Q: A phenylalanine sits on one of the target's helices, amid a site rich in arginines and acidic residues. What protein is this, and what is set against it?

A: It is an SGNH hydrolase-type esterase domain-containing protein from Actinomycetes, possibly a single domain of it, facing a 64-residue minibinder. The structures are computed, and every verdict on binding is a prediction, not a measurement.

Q: The target sequence is: MSESTDPYVLSPTEGGRLLTGAPWTRLAIVGDSVAEGVTEPYAGYGLGAWYDLVVPALRTVRPELVHVNLGRRNLLTAEVRESQLQAALDFEPDLVVAFCGGNDAFRREFDPDAVEEQLTALFEPLSATGATLVTSGFFDIVGNPHFDPRYREVARERLAAISVRMQAVSERLKAVYLDMQSHPTSREASIWSGDGVHLNARGQAVLGTEVVRALADRLGDPVR

The starting binder is: MTREERRKELMKEEEYLMKMMRRFEEEYDDDDDGGDDDDDDDLFMVILRQMLRQVKKLMKELNE

Predicted structure:
């Protein structure tokens, strides 16, 4: 399987076509290593991050699109809020992609209700600007052959606990929520970097595809 | 990306990960009084060790 034959990856042309009529001209990306696009090469796929599909697709429709990526690896949700929220607001985005929360699952002092409070504190101000907010749950780490098997089920349970809360906060704010845990590739080994944590180039392309598809669905909603 | 640019990125990542691991080991020393194996670590240290192993593997592959 390769990028051009992968049923879960959009071609560059398809991405642009799906976003016909998109209004977004100012994209801010906030979050952790997922937002930053930390990745690893995978045979048959171009090396890139999820936004390397999303940004060109948006620019096909709105060539004037500007964007900023504030994403930084290894941040907890509270640290994303403390270090990135004001800069994101100052950019005056009409589209925000906020990918975070996974690192919170890995701390000894894991409290999913506290994570929900921090997600709310991050997402509410971004949503209150009127920007379209995109958020995501996590791919299912049980399918990750590179994650330490001694801790895989604990990590899965914690990531699921955050994903449930991420979805609830996102729905309350009418954000575009990506349910990546349910995605068909979520249990496939071929989306994971050898570090057992990050998506490889295929996983990045899948995530970028789902961002584009979800934005396209938002545009097609007649109640908007 | 050139081979040398990739090597420089991996070296920076290795340095960063080692700095993070040292910092978290210092933060949790009082909680790790029972032994010297990695079963006593929180998941974040497990993650950092996995990432470091991968960076070292990739750097070795660049030299082949």
């Amino acid at each position: 399987m390769s990028e051009s034959t992968d049923p879960y990856v959009l071609s560059p042309t398809e991405g642009g076509r799906l976003l016909t009529g998109a209004p977004w001209t100012r994209l801010a990306i906030v979050g952790d290593s997922v937002a930053e696009g930390v990745t690893e090469p995978y045979a048959g796929y171009g090396l890139g991050a999820w936004y390397d599909l999303v940004v060109p697709a948006l620019r096909t429709v709105r060539p004037e699109l500007v964007h900023v990526n504030l994403g930084r690896r290894n941040l907890l949700t509270a640290e994303v809020r403390e270090s990135q929220l004001q800069a994101a607001l100052d950019f005056e985005p009409d589209l925000v992609v906020a990918f975070c929360g996974g690192n919170d699952a890995f701390r000894r002092e894991f409290d999913p209700d506290a994570v929900e409070e921090q997600l709310t504190a991050l997402f509410e101000p971004l949503s209150a600007t009127g920007a379209t907010l995109v958020t995501s749950g996590f791919f299912d780490i049980v399918g990750n052959p590179h994650f330490d098997p001694r801790y895989r089920e604990v990590a899965r349970e914690r990531l699921a606990a955050i994903s449930v809360r991420m979805q609830a906060v996102s729905e309350r704010l009418k954000a575009v929520y990506l349910d990546m845990q349910s995605h068909p590739t979520s249990r496939e080994a071929s989306i994971w970097s050898g570090d057992g944590v990050h998506l490889n180039a295929r996983g990045q392309a899948v995530l970028g595809t789902e961002v584009v598809r979800a934005l396209a669905d938002r545009l097609g909603d007649p109640v908007r | 990306m050139t081979r040398e640019e990739r090597r420089k990125e991996l070296m920076k990542e290795e340095e960063y990960l080692m700095k993070m691991m040292r910092r978290f080991e210092e933060e949790y020393d009082d909680d790790d009084d029972g032994g010297d194996d990695d079963d006593d670590d929180d998941l974040f240290m497990v993650i950092l060790r996995q990432m470091l192993r991968q960076v070292k593997k990739l750097m070795k592959e660049l030299n082949e």

How do they meet?

A: The binder has two helices joined by an acidic loop. On the second helix, Leu43, Phe44 and Ile47 surround that phenylalanine, the target's Phe106, while Gln50, Met51 and Gln54 line up by the target's Asp195. The first helix and loop form salt bridges with target arginines. Each round modifies the incumbent, the best design so far.

Q: What does L43F do, early in the second helix?

A: It underperforms the starting design in silico. Leu43 nestles against the target's Phe106, Tyr151 and Ala155. The variant cannot be placed reliably, so it is only an inference that a rigid ring fits this hydrophobic patch poorly.

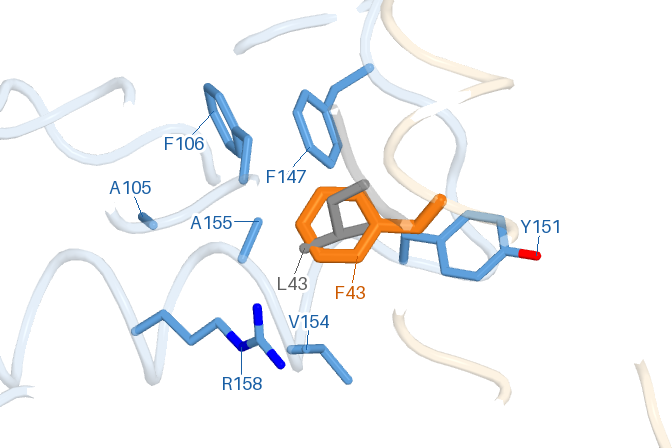
L43F near the target's Phe106, Tyr151 and Ala155, with the old side chain gray, the new one orange and target residues blue. Each close-up shows one of several predicted models, with close polar atoms joined by dashes; only those that persist from model to model count as bonds in the text.

Q: What about E13M in the first helix, D42N in the loop and Q50T in the second helix?

A: Predicted affinity decreases. Met13 gives up the salt bridge to the target's Arg73, and the short Thr50 loses glutamine's hydrogen bonds to the target backbone at Asp148 and Asp195. Position 42 is marginal either way. The binder's Phe44 and Gln54 also lose hydrogen bonds, so the blame cannot be localized.

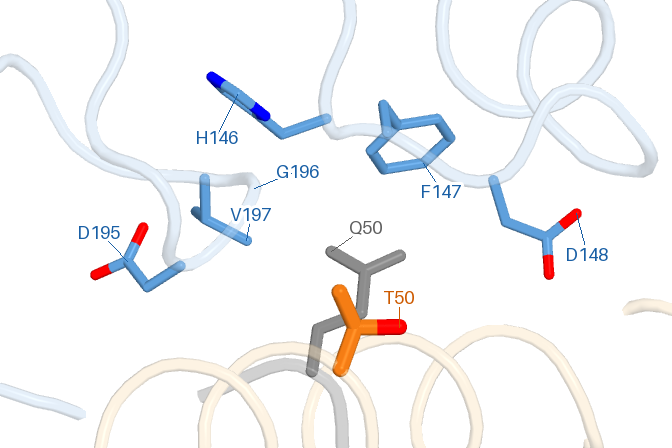
Q50T beside the target's His146, Asp148 and Asp195.

Q: And R6E with Q54E, one on each helix?

A: The pair scores below the incumbent. Arg6 only grazes the target's Pro41, but Gln54 hydrogen-bonds to its Glu40 and rests against Gly194 and Asp195. No dependable arrangement emerges for the variant. A glutamate between those acids may be repelled, though the substitutions are not separated.

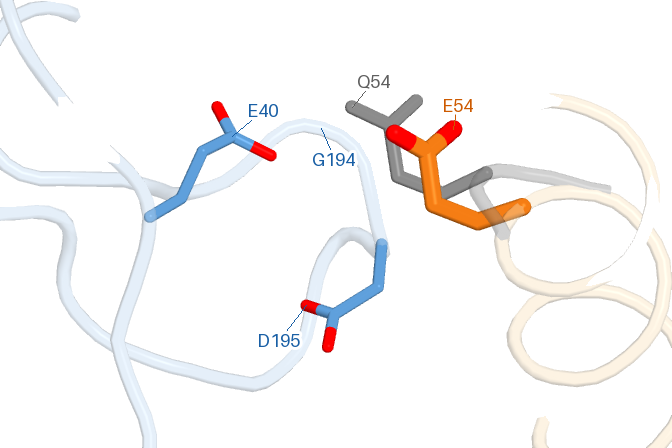
Q54E with the target's Glu40, Gly194 and Asp195.

Q: How does M51R, in the second helix, fare?

A: Predicted affinity increases, and this becomes the incumbent. Arginine keeps methionine's contact with the target's Asp195 and adds a hydrogen bond to Asn74. Its length, polar tip and positive charge plausibly suit this spot beside an acid. That apparently outweighs lost packing between the binder's Tyr16 and Phe44 and the target's Arg73 and Arg107, respectively.

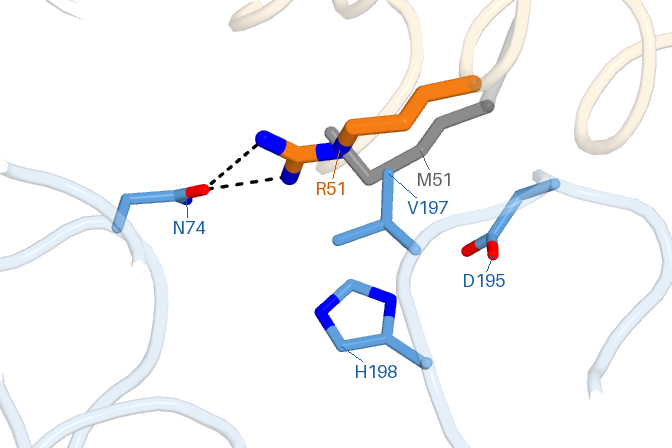
M51R among the target's Asn74, Asp195 and Val197.

Q: A helical turn earlier, what comes of I47N?

A: It scores below the incumbent. Ile47 lies against the target's Phe106, Phe147 and Val197, whereas asparagine retains only Phe106. A polar amide is probably a poor filler for this greasy cluster.

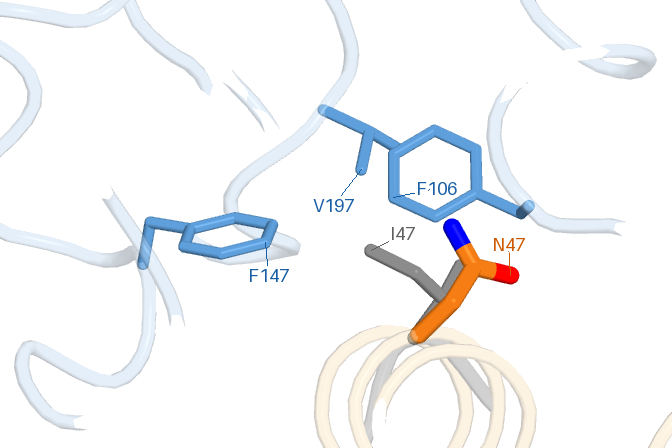
I47N facing the target's Phe106, Phe147 and Val197.

Q: And R51N?

A: It underperforms in silico by a wide margin. Arg51 reaches the target's Asn74 while leaning on Asp195, and the variant's placement is too uncertain to read. Asparagine can form hydrogen bonds, but presumably lacks the reach or charge to serve here.

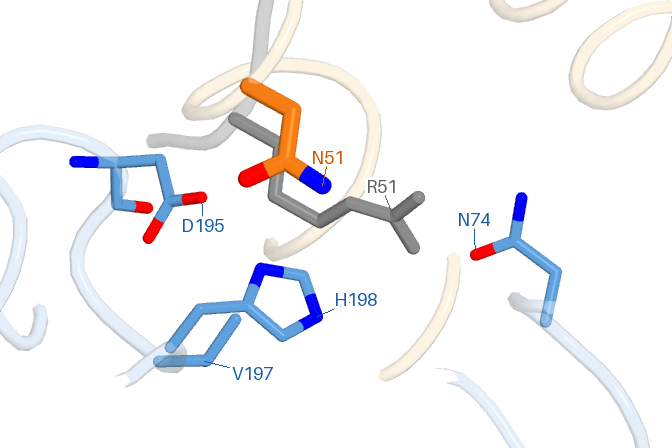
R51N near the target's Asn74 and Asp195.

Q: What follows from D31Y in the loop and F44P near the start of the second helix?

A: Together they outperform the incumbent in silico, and both are carried forward. Tyr31 has no lasting contact, forfeiting aspartate's salt bridge with the target's Arg108, but the binder's Glu27 now pairs with that arginine. Pro44 also settles against Arg108, whereas Phe44 by this stage only brushes the target's Phe106. Proline is often comfortable in a helix's first turn, although neither substitution can be credited alone.

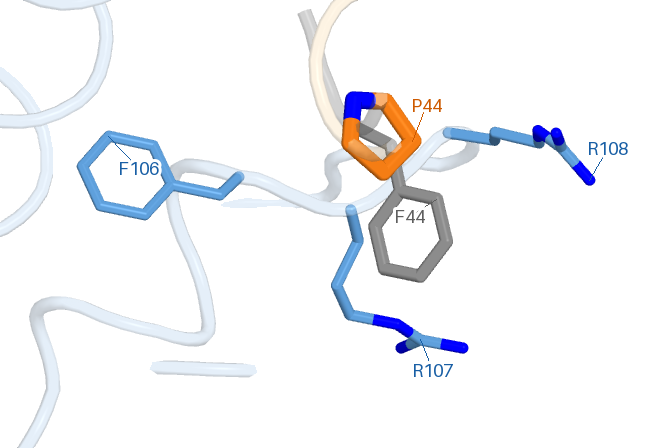
F44P beside the target's Phe106, Arg107 and Arg108.

Q: How about Y16S in the first helix, D38Y in the loop and R51H?

A: Predicted affinity decreases sharply. Ser16 loses tyrosine's packing against the target's Asn74. His51 stays by Asp195 but neither hydrogen-bonds to Asn74 nor touches Val197, as Arg51 does in the incumbent. Tyr38 drops a faint contact with the target's Arg150. Losing hold of Asn74 from both helices is a likely cause.

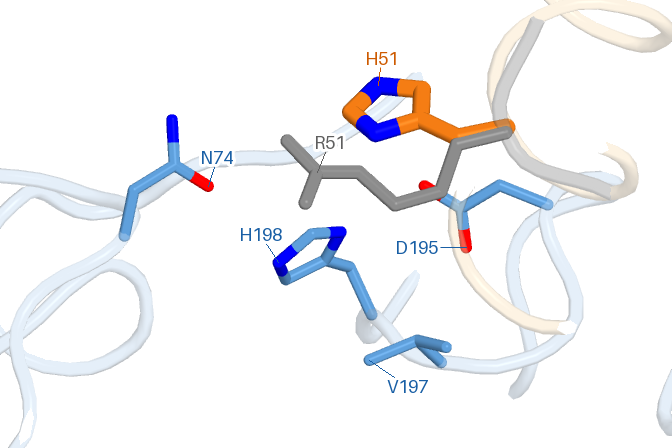
R51H with the target's Asn74, Asp195 and Val197.

Q: What happens with Y16T, D42A and Q50F?

A: This round scores far below the incumbent. Thr16 still meets the target's Asn74, but Ala42 loses the salt bridge that Asp42 now makes with Arg108. Phe50 lies against the target's His146, Phe147 and Asp148, without glutamine's backbone hydrogen bonds.

The binder also shifts. Its Glu27 parts from Arg108, Leu43 from Phe106 and Val46 from Asp148. Its Arg6 and Lys12 find salt bridges with the target's Glu40 and Glu36, but Lys12 also nears the like-charged Arg73. The damage may be spread across the interface.

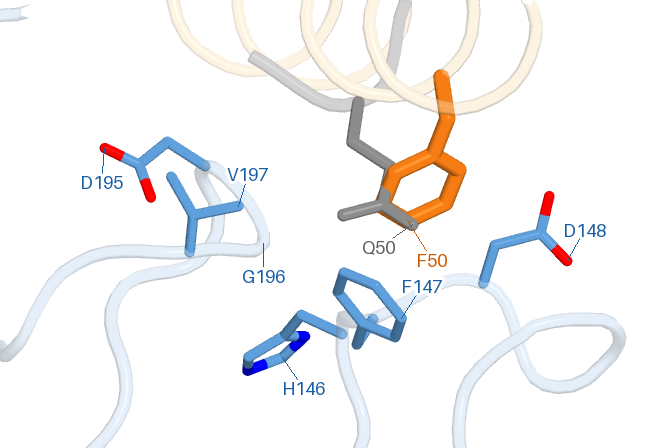
Q50F by the target's His146, Phe147 and Asp148.

Q: And E13Q, L43I and I47V together?

A: Predicted affinity is essentially unchanged, so the incumbent stays. Gln13 loses the salt bridge to the target's Arg73, and the smaller Val47 keeps Phe106 and Phe147 but misses Val197. Meanwhile Ile43 adds the target's Val154 and Arg158 to leucine's contacts, and the binder's Pro44 gains Phe106. Gains and losses may cancel.

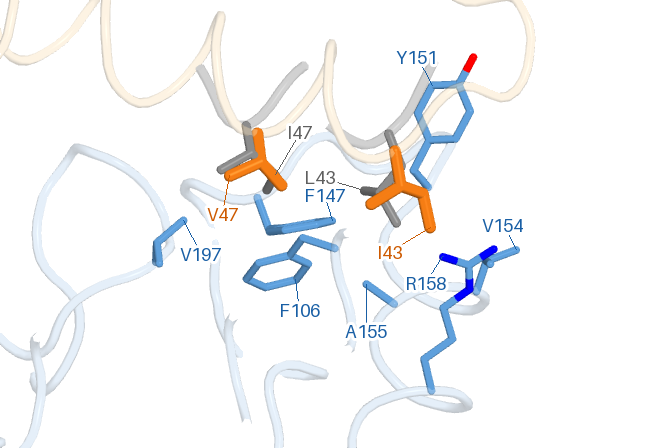
L43I and I47V with the target's Phe106, Phe147, Tyr151, Val154 and Val197.

Q: What of E13A and F24A, both in the first helix, with Q50K?

A: They underperform heavily in silico, and no trustworthy pose results. Alanine cannot reproduce Glu13's salt bridge to the target's Arg73, and Phe24 has only a glancing contact with Arg108 to lose. Lysine may disturb Gln50's fit against the target's Phe147 and nearby backbone, despite the neighboring acids. Their separate effects are unknown.

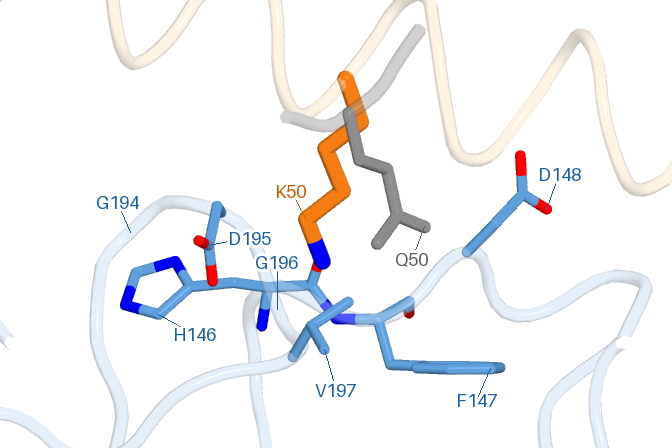
Q50K laid onto the incumbent's pose, near the target's Phe147, Asp148 and Asp195.

Q: What does Q54H do alone?

A: It scores about level with the incumbent and is not kept. Histidine preserves both the hydrogen bond to the target's Glu40 and the packing against Gly194 and Asp195, suggesting that either hydrogen-bond donor can do this job.

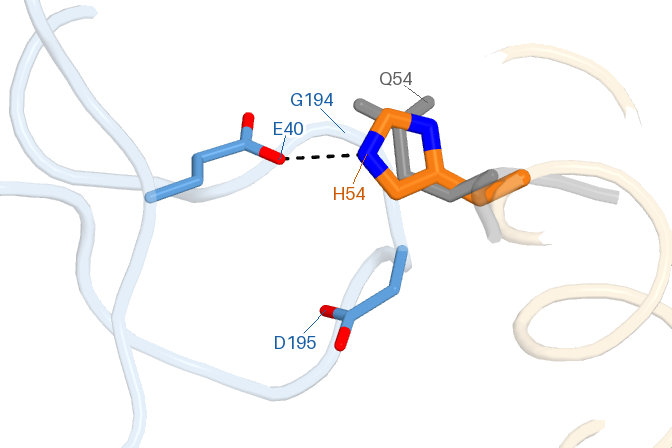
Q54H next to the target's Glu40, Gly194 and Asp195.

Q: And M11E, in the first helix?

A: Predicted affinity hardly moves, and Met11 remains. Neither side chain engages the target consistently, which probably explains the indifference.

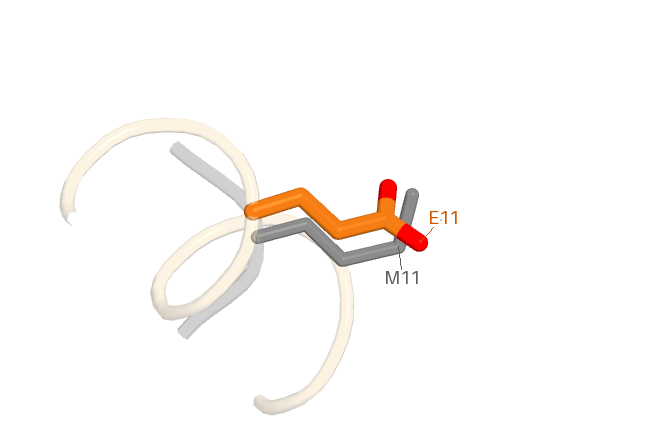
M11E, with no target residue close enough to draw.

Q: How do D39N, in the loop, and L43M compare?

A: They roughly match the incumbent in silico and are set aside. Asn39 loses a slight touch on the target's Arg150. Flexible Met43 keeps Phe106 and Tyr151 and extends to Val154, Ala155 and Arg158, but the binder's Ile47 slips off the target's Val197. Broader contact at one position need not improve the whole.

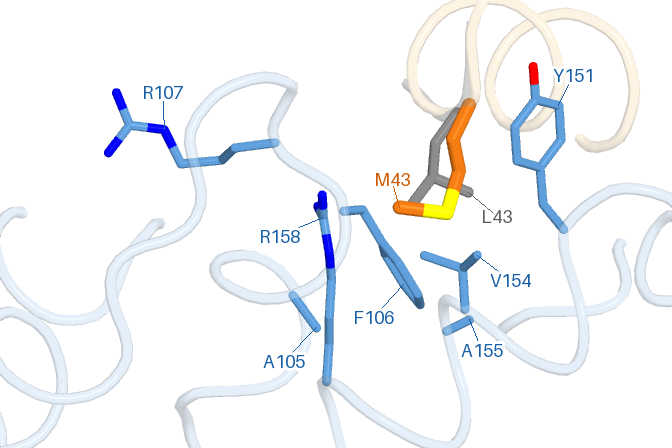
L43M among the target's Phe106, Tyr151, Val154 and Arg158.

Q: What about E13D, D40N in the loop, and Q50M?

A: The combination scores above the incumbent and replaces it. Asp13 keeps the salt bridge to the target's Arg73 and also lies snugly against it. Position 40 stays clear of the target either way. Met50 trades glutamine's backbone hydrogen bonds for packing along the target's Phe147, Asp148, Asp195 and Gly196. Those bonds thus appear dispensable when a slender, uncharged side chain fills the space, though the gain belongs to the combination.

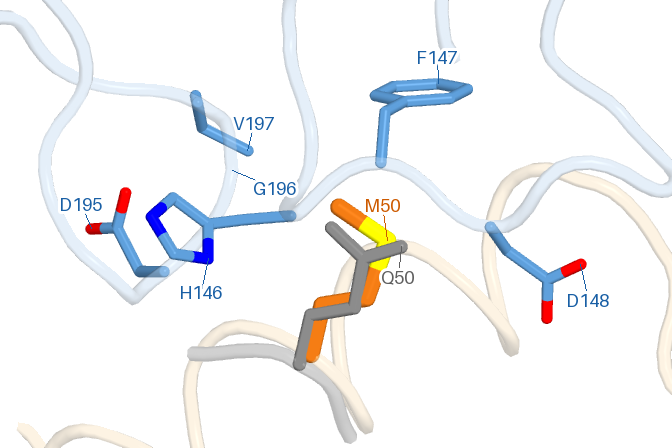
Q50M with the target's Phe147, Asp148, Asp195 and Gly196.

Q: Which design comes out best overall?

A: That last one, which carries E13D, D31Y, D40N, F44P, Q50M and M51R. It scores far above the start, with a confidently predicted interface.

Its sequence is: MTREERRKELMKDEEYLMKMMRRFEEEYDDYDDGGDDDDNDDLPMVILRMRLRQVKKLMKELNE

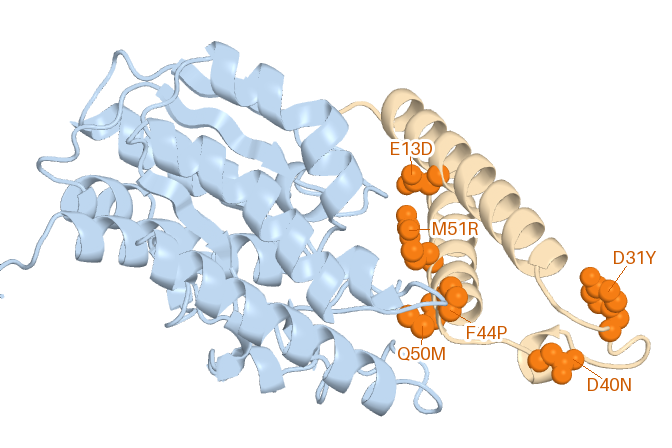
The final complex, with the target pale blue, the binder pale orange and side chains that differ from the start as orange spheres.

Q: So what does this target want from a binder?

A: The predictions favor aliphatic side chains at binder positions 43 and 47, covering the target's Phe106, Tyr151, Phe147 and Val197. They favor arginine at 51, spanning the target's Asn74 and Asp195, and a donor such as glutamine or histidine at 54, facing its Glu40.

With less certainty, because these positions change only alongside others, they favor methionine or glutamine at 50, proline at 44 and tyrosine at 16. The best design also sets acids at 9 and 13 against the target's Arg73, and at 27 and 42 against its Arg108.

The clearest things to avoid are phenylalanine at 43 and asparagine at 47 or 51. Threonine, phenylalanine or lysine at 50, histidine at 51 and glutamate at 54 are also suspect, each appearing only in a combination with lower predicted affinity.